Mutating a minibinder against a cyclophilin-like protein

The target is a cyclophilin-like domain-containing protein from Sutterellaceae.

Target sequence: MTDFIRFTAGGRTFKVELADTPAARAFRKVLPAKLPMLELNGNEKYFHFRDRTFPAAPAVHAKAGDVMLYQDDYVVIFYMTPENSPYTYTRIGRVTDTKDLIRALGSGNVDVSWE

Starting binder sequence: SKEERKEKFEKIKEQIKEKIGDNLKKFTSKEIAEIIKELLKENGMEELYEKYKKAYEENPQEMNLIALQLLEALQLGDFKEFEKIEKKIDKLVQ

However plausible they look, the structures and binding effects described here are all predictions, not measurements.

Should a mutant carrying K25E, Q61K and E62Y bind worse than the starting design?

Prediction: Yes, far worse. In the starting binder, loop residue Lys25 forms a salt bridge with target Asp111 and rests against target Asn109, while Gln61 and Glu62 on helix 4 touch target Asn41 and Tyr87. The mutant cannot be placed reliably on the target. Repulsion between Glu25 and target Asp111 is a plausible cause, though any of the mutations could contribute. The starting sequence remains the working design.

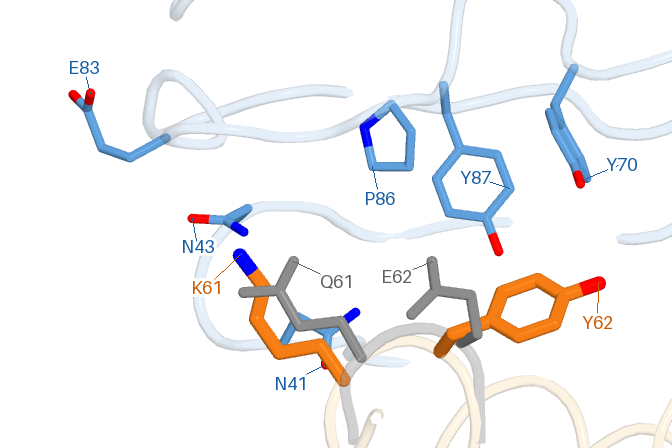
E62Y and Q61K overlaid on the earlier pose near target Asn41, Tyr70 and Tyr87, with old side chains gray, new ones orange and target residues blue. The close-ups each come from a single predicted structure, whose polar contacts are dashed; the discussion ignores those that don't recur across predictions.

Is the L24H mutant expected to keep, gain or lose binding?

Prediction: It likely loses binding. Binder Leu24 leans on target Leu38, and its backbone hydrogen-bonds to target Asn109. With histidine, no dependable binding position emerges, perhaps because a polar ring is a poorer partner for the target's greasy leucine. Leu24 stays.

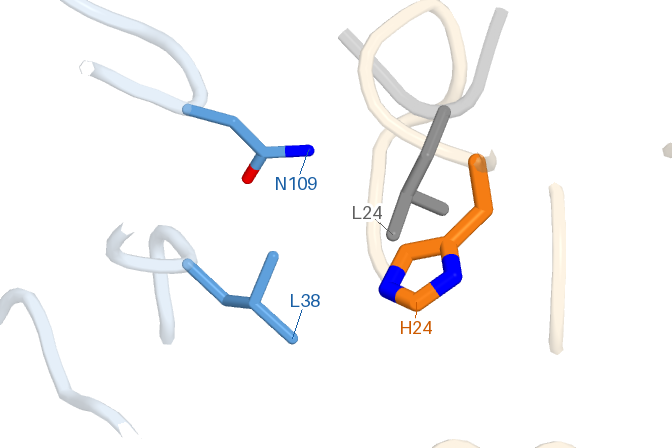
L24H beside target Leu38 and Asn109.

Tighter or looser binding after L76Y?

Prediction: Much tighter. At this helix 4 position, both leucine and tyrosine lie against target Arg50, but an aromatic ring may better suit arginine's flat, positively charged end. Binder Asp78 also gains a salt bridge to the same arginine. L76Y joins the working design.

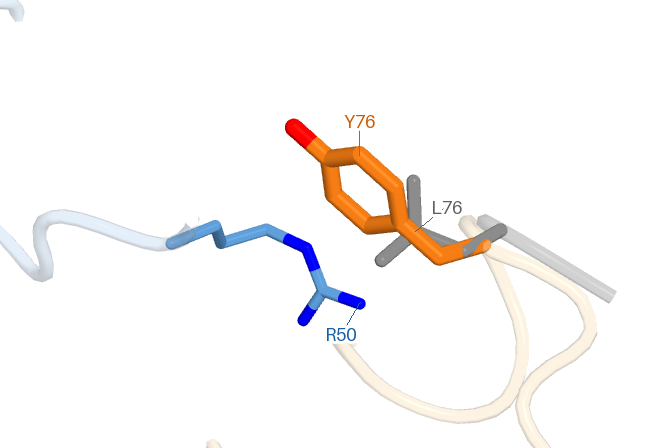
L76Y beside target Arg50.

Do K25R and Q69R together damage the interface?

Prediction: Yes, binding likely suffers badly. Binder Lys25 pairs with target Asp111, and Gln69 on helix 4 hydrogen-bonds to target Tyr74. Arginine preserves the charge at 25 but changes its shape, and adds both bulk and charge at 69. There is no trustworthy model of the complex to show which matters, and neither mutation is kept.

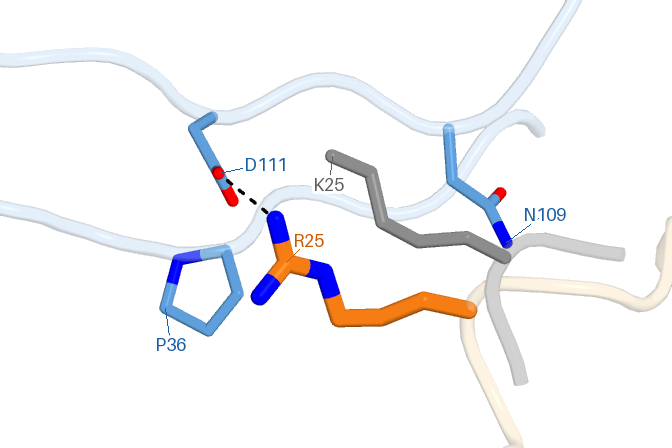
K25R near target Pro36, Asn109 and Asp111.

Should the mutant with S29Q and Q61L bind worse than the working design?

Prediction: No, it should bind better. Ser29, on binder helix 2, only grazes target Glu39, whereas the longer glutamine reaches target Leu40 and hydrogen-bonds to the backbone of Asn41. Binder Leu61 keeps the packing and backbone hydrogen bond that Gln61 makes with target Asn41. Elsewhere, binder Glu62 and Leu65 ease away from target Tyr87 and Tyr70. The added reach at 29 may explain the gain, but the mutations are not tested separately. Both are carried forward.

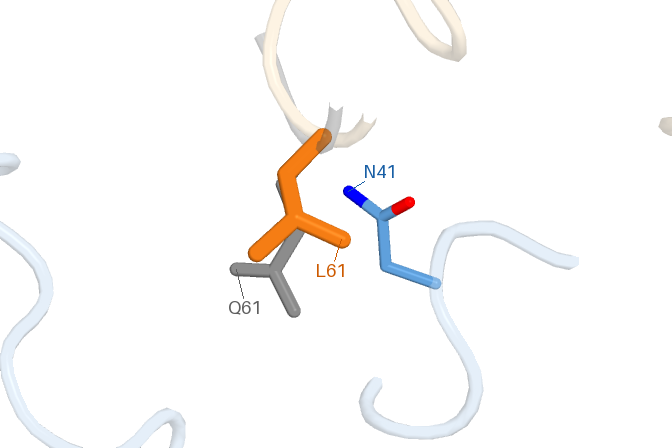
Q61L beside target Asn41.

Does the reversal Y76L keep, gain or lose binding?

Prediction: It likely loses binding. Leucine still meets target Arg50, so contact alone does not explain the difference. The result supports the idea that this arginine prefers tyrosine's ring to an aliphatic side chain. Tyr76 stays.

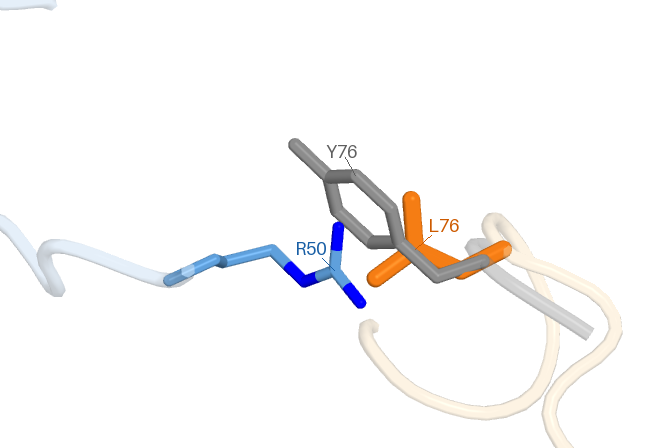
Y76L beside target Arg50.

Tighter or looser with L24I and D78Y?

Prediction: Much looser. Isoleucine moves a side-chain branch next to the binder backbone that hydrogen-bonds to target Asn109, while tyrosine removes the charge that loop residue Asp78 offers target Arg50. Either could be costly, and the mutant finds no convincing place on the target. Both are dropped.

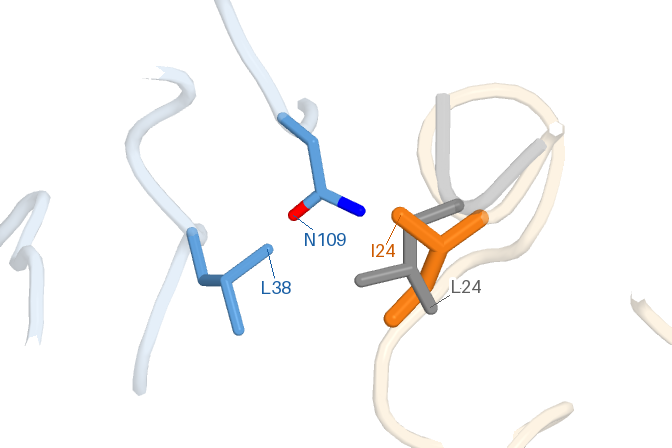
L24I overlaid on the earlier pose near target Leu38 and Asn109.

Does the combination of E62D, L65M and L68Y harm the interface?

Prediction: No, it likely benefits binding. All three lie on binder helix 4. Asp62 hydrogen-bonds to target Tyr87, which Glu62 only brushes. Met65 keeps leucine's contact with target Leu40 and trades Tyr46 for Tyr70 and Tyr74. Where Leu68 rests on target Tyr46, Tyr68 also covers Leu38 and Leu40 and hydrogen-bonds to the backbone of Glu39. Fuller coverage of this hydrophobic patch plausibly helps, though the credit belongs to the set. All three enter the working design.

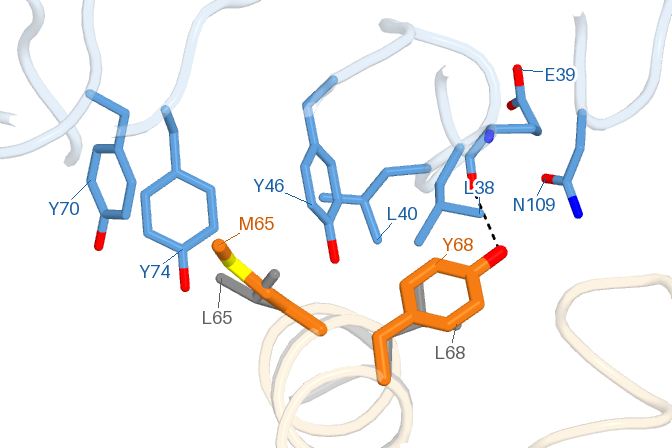
L68Y and L65M among target Leu38, Glu39, Leu40, Tyr46, Tyr70 and Tyr74.

Should E72N bind worse than the working design?

Prediction: Yes, far worse. Glu72 on binder helix 4 nestles against target His48 and Arg50, making a hydrogen bond to the first and a salt bridge to the second. Asparagine is shorter and neutral, so it probably lacks both the reach and the charge for this job. The binder's placement becomes uncertain, and Glu72 stays.

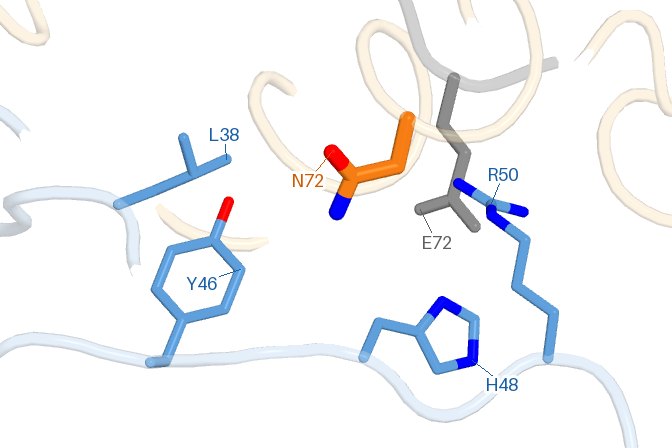
E72N near target Tyr46, His48 and Arg50.

Is K25E on its own expected to keep, gain or lose binding?

Prediction: It likely loses a great deal. The mutation replaces the positive partner of target Asp111 with another negative charge, and no reliable complex results. This charge reversal could also account for the first mutant's loss, although the surrounding sequence differs. Lys25 is retained.

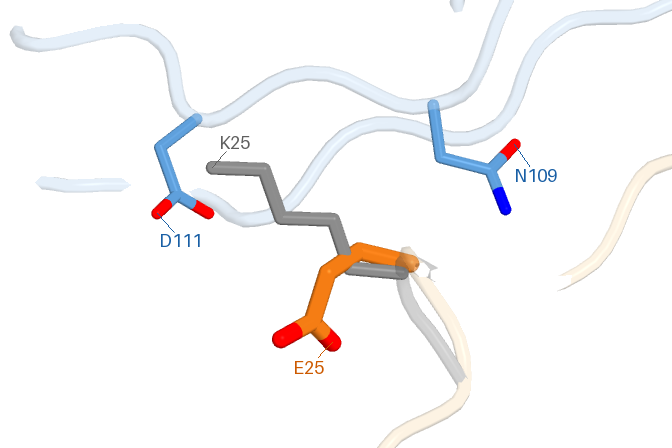
K25E overlaid on the earlier pose near target Asn109 and Asp111.

Tighter or looser after Y68W?

Prediction: Much looser. Binder Tyr68 fits among target Leu38, Leu40 and Tyr46 while bonding to the Glu39 backbone. Tryptophan is bulkier and has no hydroxyl, so it may spoil both the fit and the hydrogen bond. The mutant has no well-defined binding position, and Tyr68 stays.

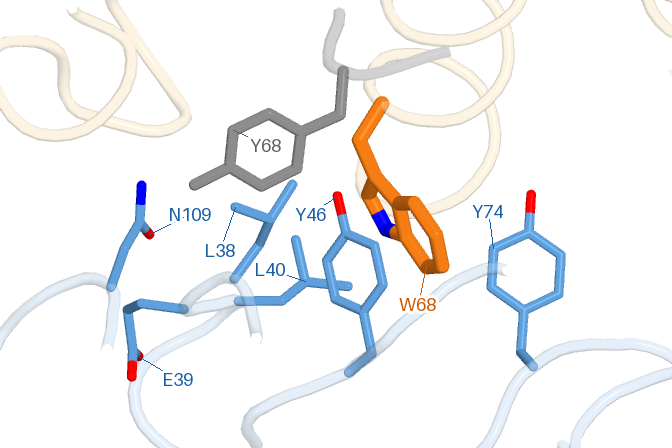
Y68W among target Leu38, Glu39, Leu40 and Tyr46.

Does Y76R damage the interface?

Prediction: Yes, binding likely suffers severely. The ring lying against target Arg50 gives way to a positive side chain. Repulsion between the two arginines is a reasonable explanation, though the complex is too uncertain to show it. The working design keeps Tyr76.

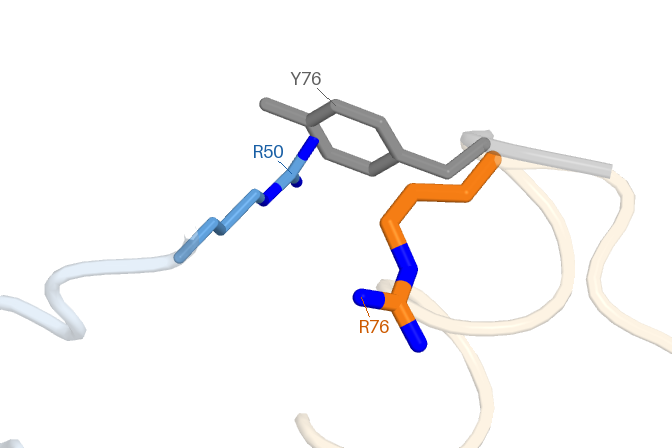
Y76R beside target Arg50.

Should a mutant with L24F and D62L bind worse than the working design?

Prediction: Yes, by a wide margin. Binder Phe24 still touches target Leu38, but the backbone hydrogen bonds from binder positions 24 and 27 to target Asn109 disappear, as does the Lys25 salt bridge to target Asp111. Leu62 rests on target Pro86 and Tyr87 without aspartate's hydrogen bond, and binder Tyr68 loses target Leu38. New contacts, from binder Met65 to target Tyr46 and from binder Gln69 and Lys88 to target Gln71, do not make up the difference. The larger ring may dislodge the loop, but D62L could share the blame. Neither is kept.

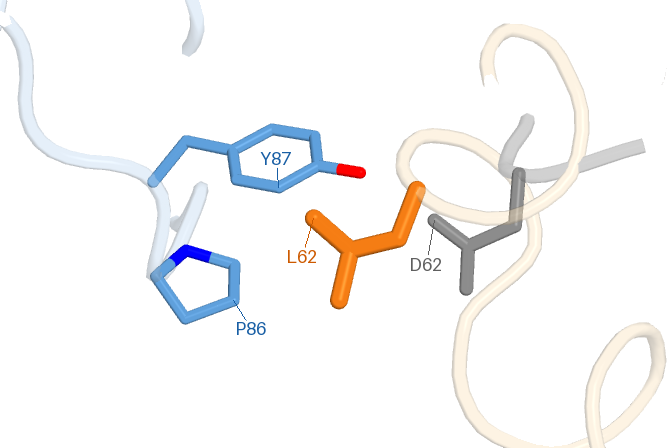
D62L beside target Pro86 and Tyr87.

With L24E, Q29L and L61Y, is binding kept, gained or lost?

Prediction: A large loss is likely. Glu24 brings a charge to the spot facing target Leu38, Leu29 has no side-chain group to hydrogen-bond with the backbone of target Asn41, and Tyr61 adds bulk beside that same asparagine. With no credible bound structure, these possible causes cannot be separated. The working design is unchanged.

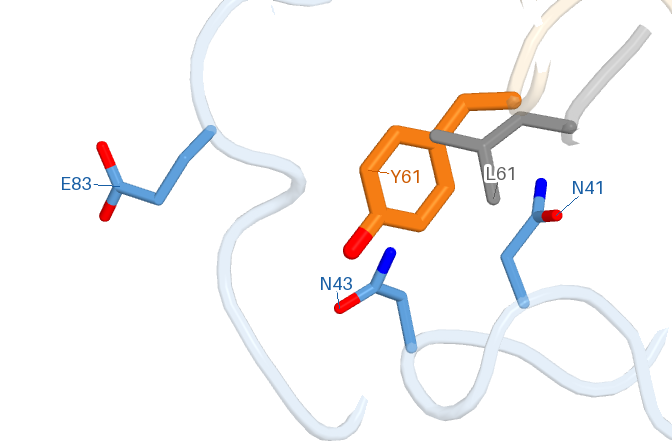
L61Y near target Asn41, Asn43 and Glu83.

Tighter or looser after F27W, L61V and Y76F?

Prediction: Much looser. The binder shifts on the target. In its loop, Phe27 makes a backbone hydrogen bond to target Asn109, whereas Trp27 has no lasting contact. Val61 leaves target Asn41 and only skims Pro86 and Tyr87. Phe76 still lies against target Arg50, and this mutant cannot tell us whether the missing hydroxyl matters. None of the mutations is adopted.

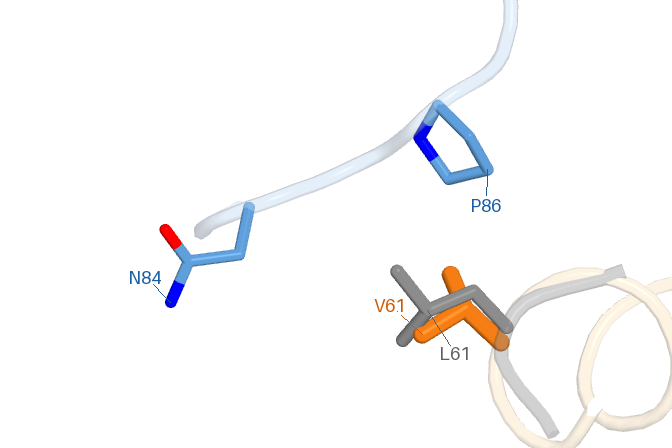
L61V near target Asn84 and Pro86, with the old binder overlaid on the new pose.

Do L24F, K25A and Y76N harm the interface?

Prediction: Yes, binding likely suffers greatly. Together they enlarge the side chain facing target Leu38, remove the charge paired with target Asp111 and take the ring away from target Arg50. Each is a plausible cost, but the mutant cannot be positioned with confidence. It is set aside.

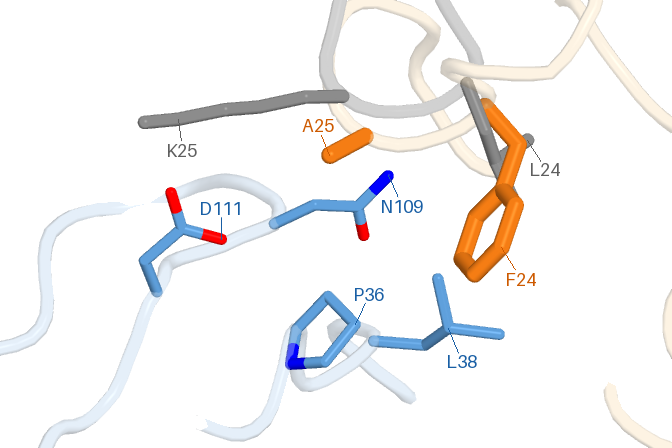
L24F and K25A overlaid on the earlier pose near target Leu38, Asn109 and Asp111.

The best design overall carries S29Q, Q61L, E62D, L65M, L68Y and L76Y. Its interface is modelled with confidence, and it is predicted to bind far better than the starting design.

Final binder sequence: SKEERKEKFEKIKEQIKEKIGDNLKKFTQKEIAEIIKELLKENGMEELYEKYKKAYEENPLDMNMIAYQLLEALQYGDFKEFEKIEKKIDKLVQ

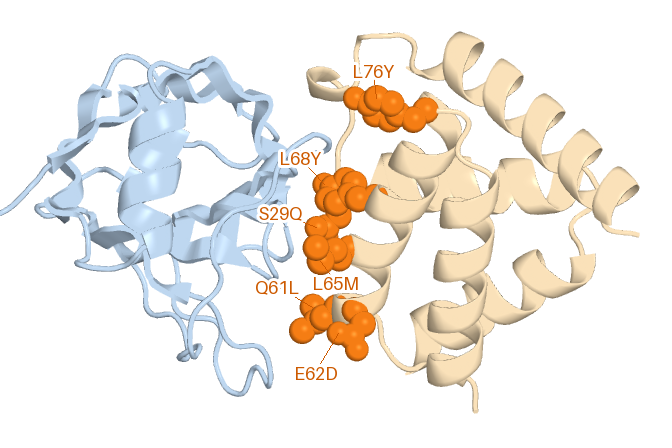
The final complex, with the target pale blue, the binder pale orange and side chains that differ from the start shown as orange spheres.

So what does this target want? Along binder helix 4, the predictions favor tyrosine at 68 and flexible methionine at 65 over the target's hydrophobic patch of Leu38, Leu40, Tyr46, Tyr70 and Tyr74, together with a short acid at 62 bonding to target Tyr87. They also favor glutamate at 72 to reach target His48 and Arg50, and tyrosine at 76 against that arginine.

In the binder's loop, they favor leucine at 24 against target Leu38, a positive lysine at 25 opposite target Asp111, and a backbone at 24 and 27 that can bond to target Asn109. Binder Gln29 and Leu61 are favored as a pair around target Asn41. Binder Asn64 and Gln69 supply hydrogen bonds to target Asn41 and Tyr74, though neither is tested alone.

The predictions argue against putting an acid at 25 or an arginine at 76, where each faces a like charge on the target. They also disfavor histidine at 24, leucine at 76, a short neutral asparagine at 72, and enlarging the tyrosine at 68 to tryptophan.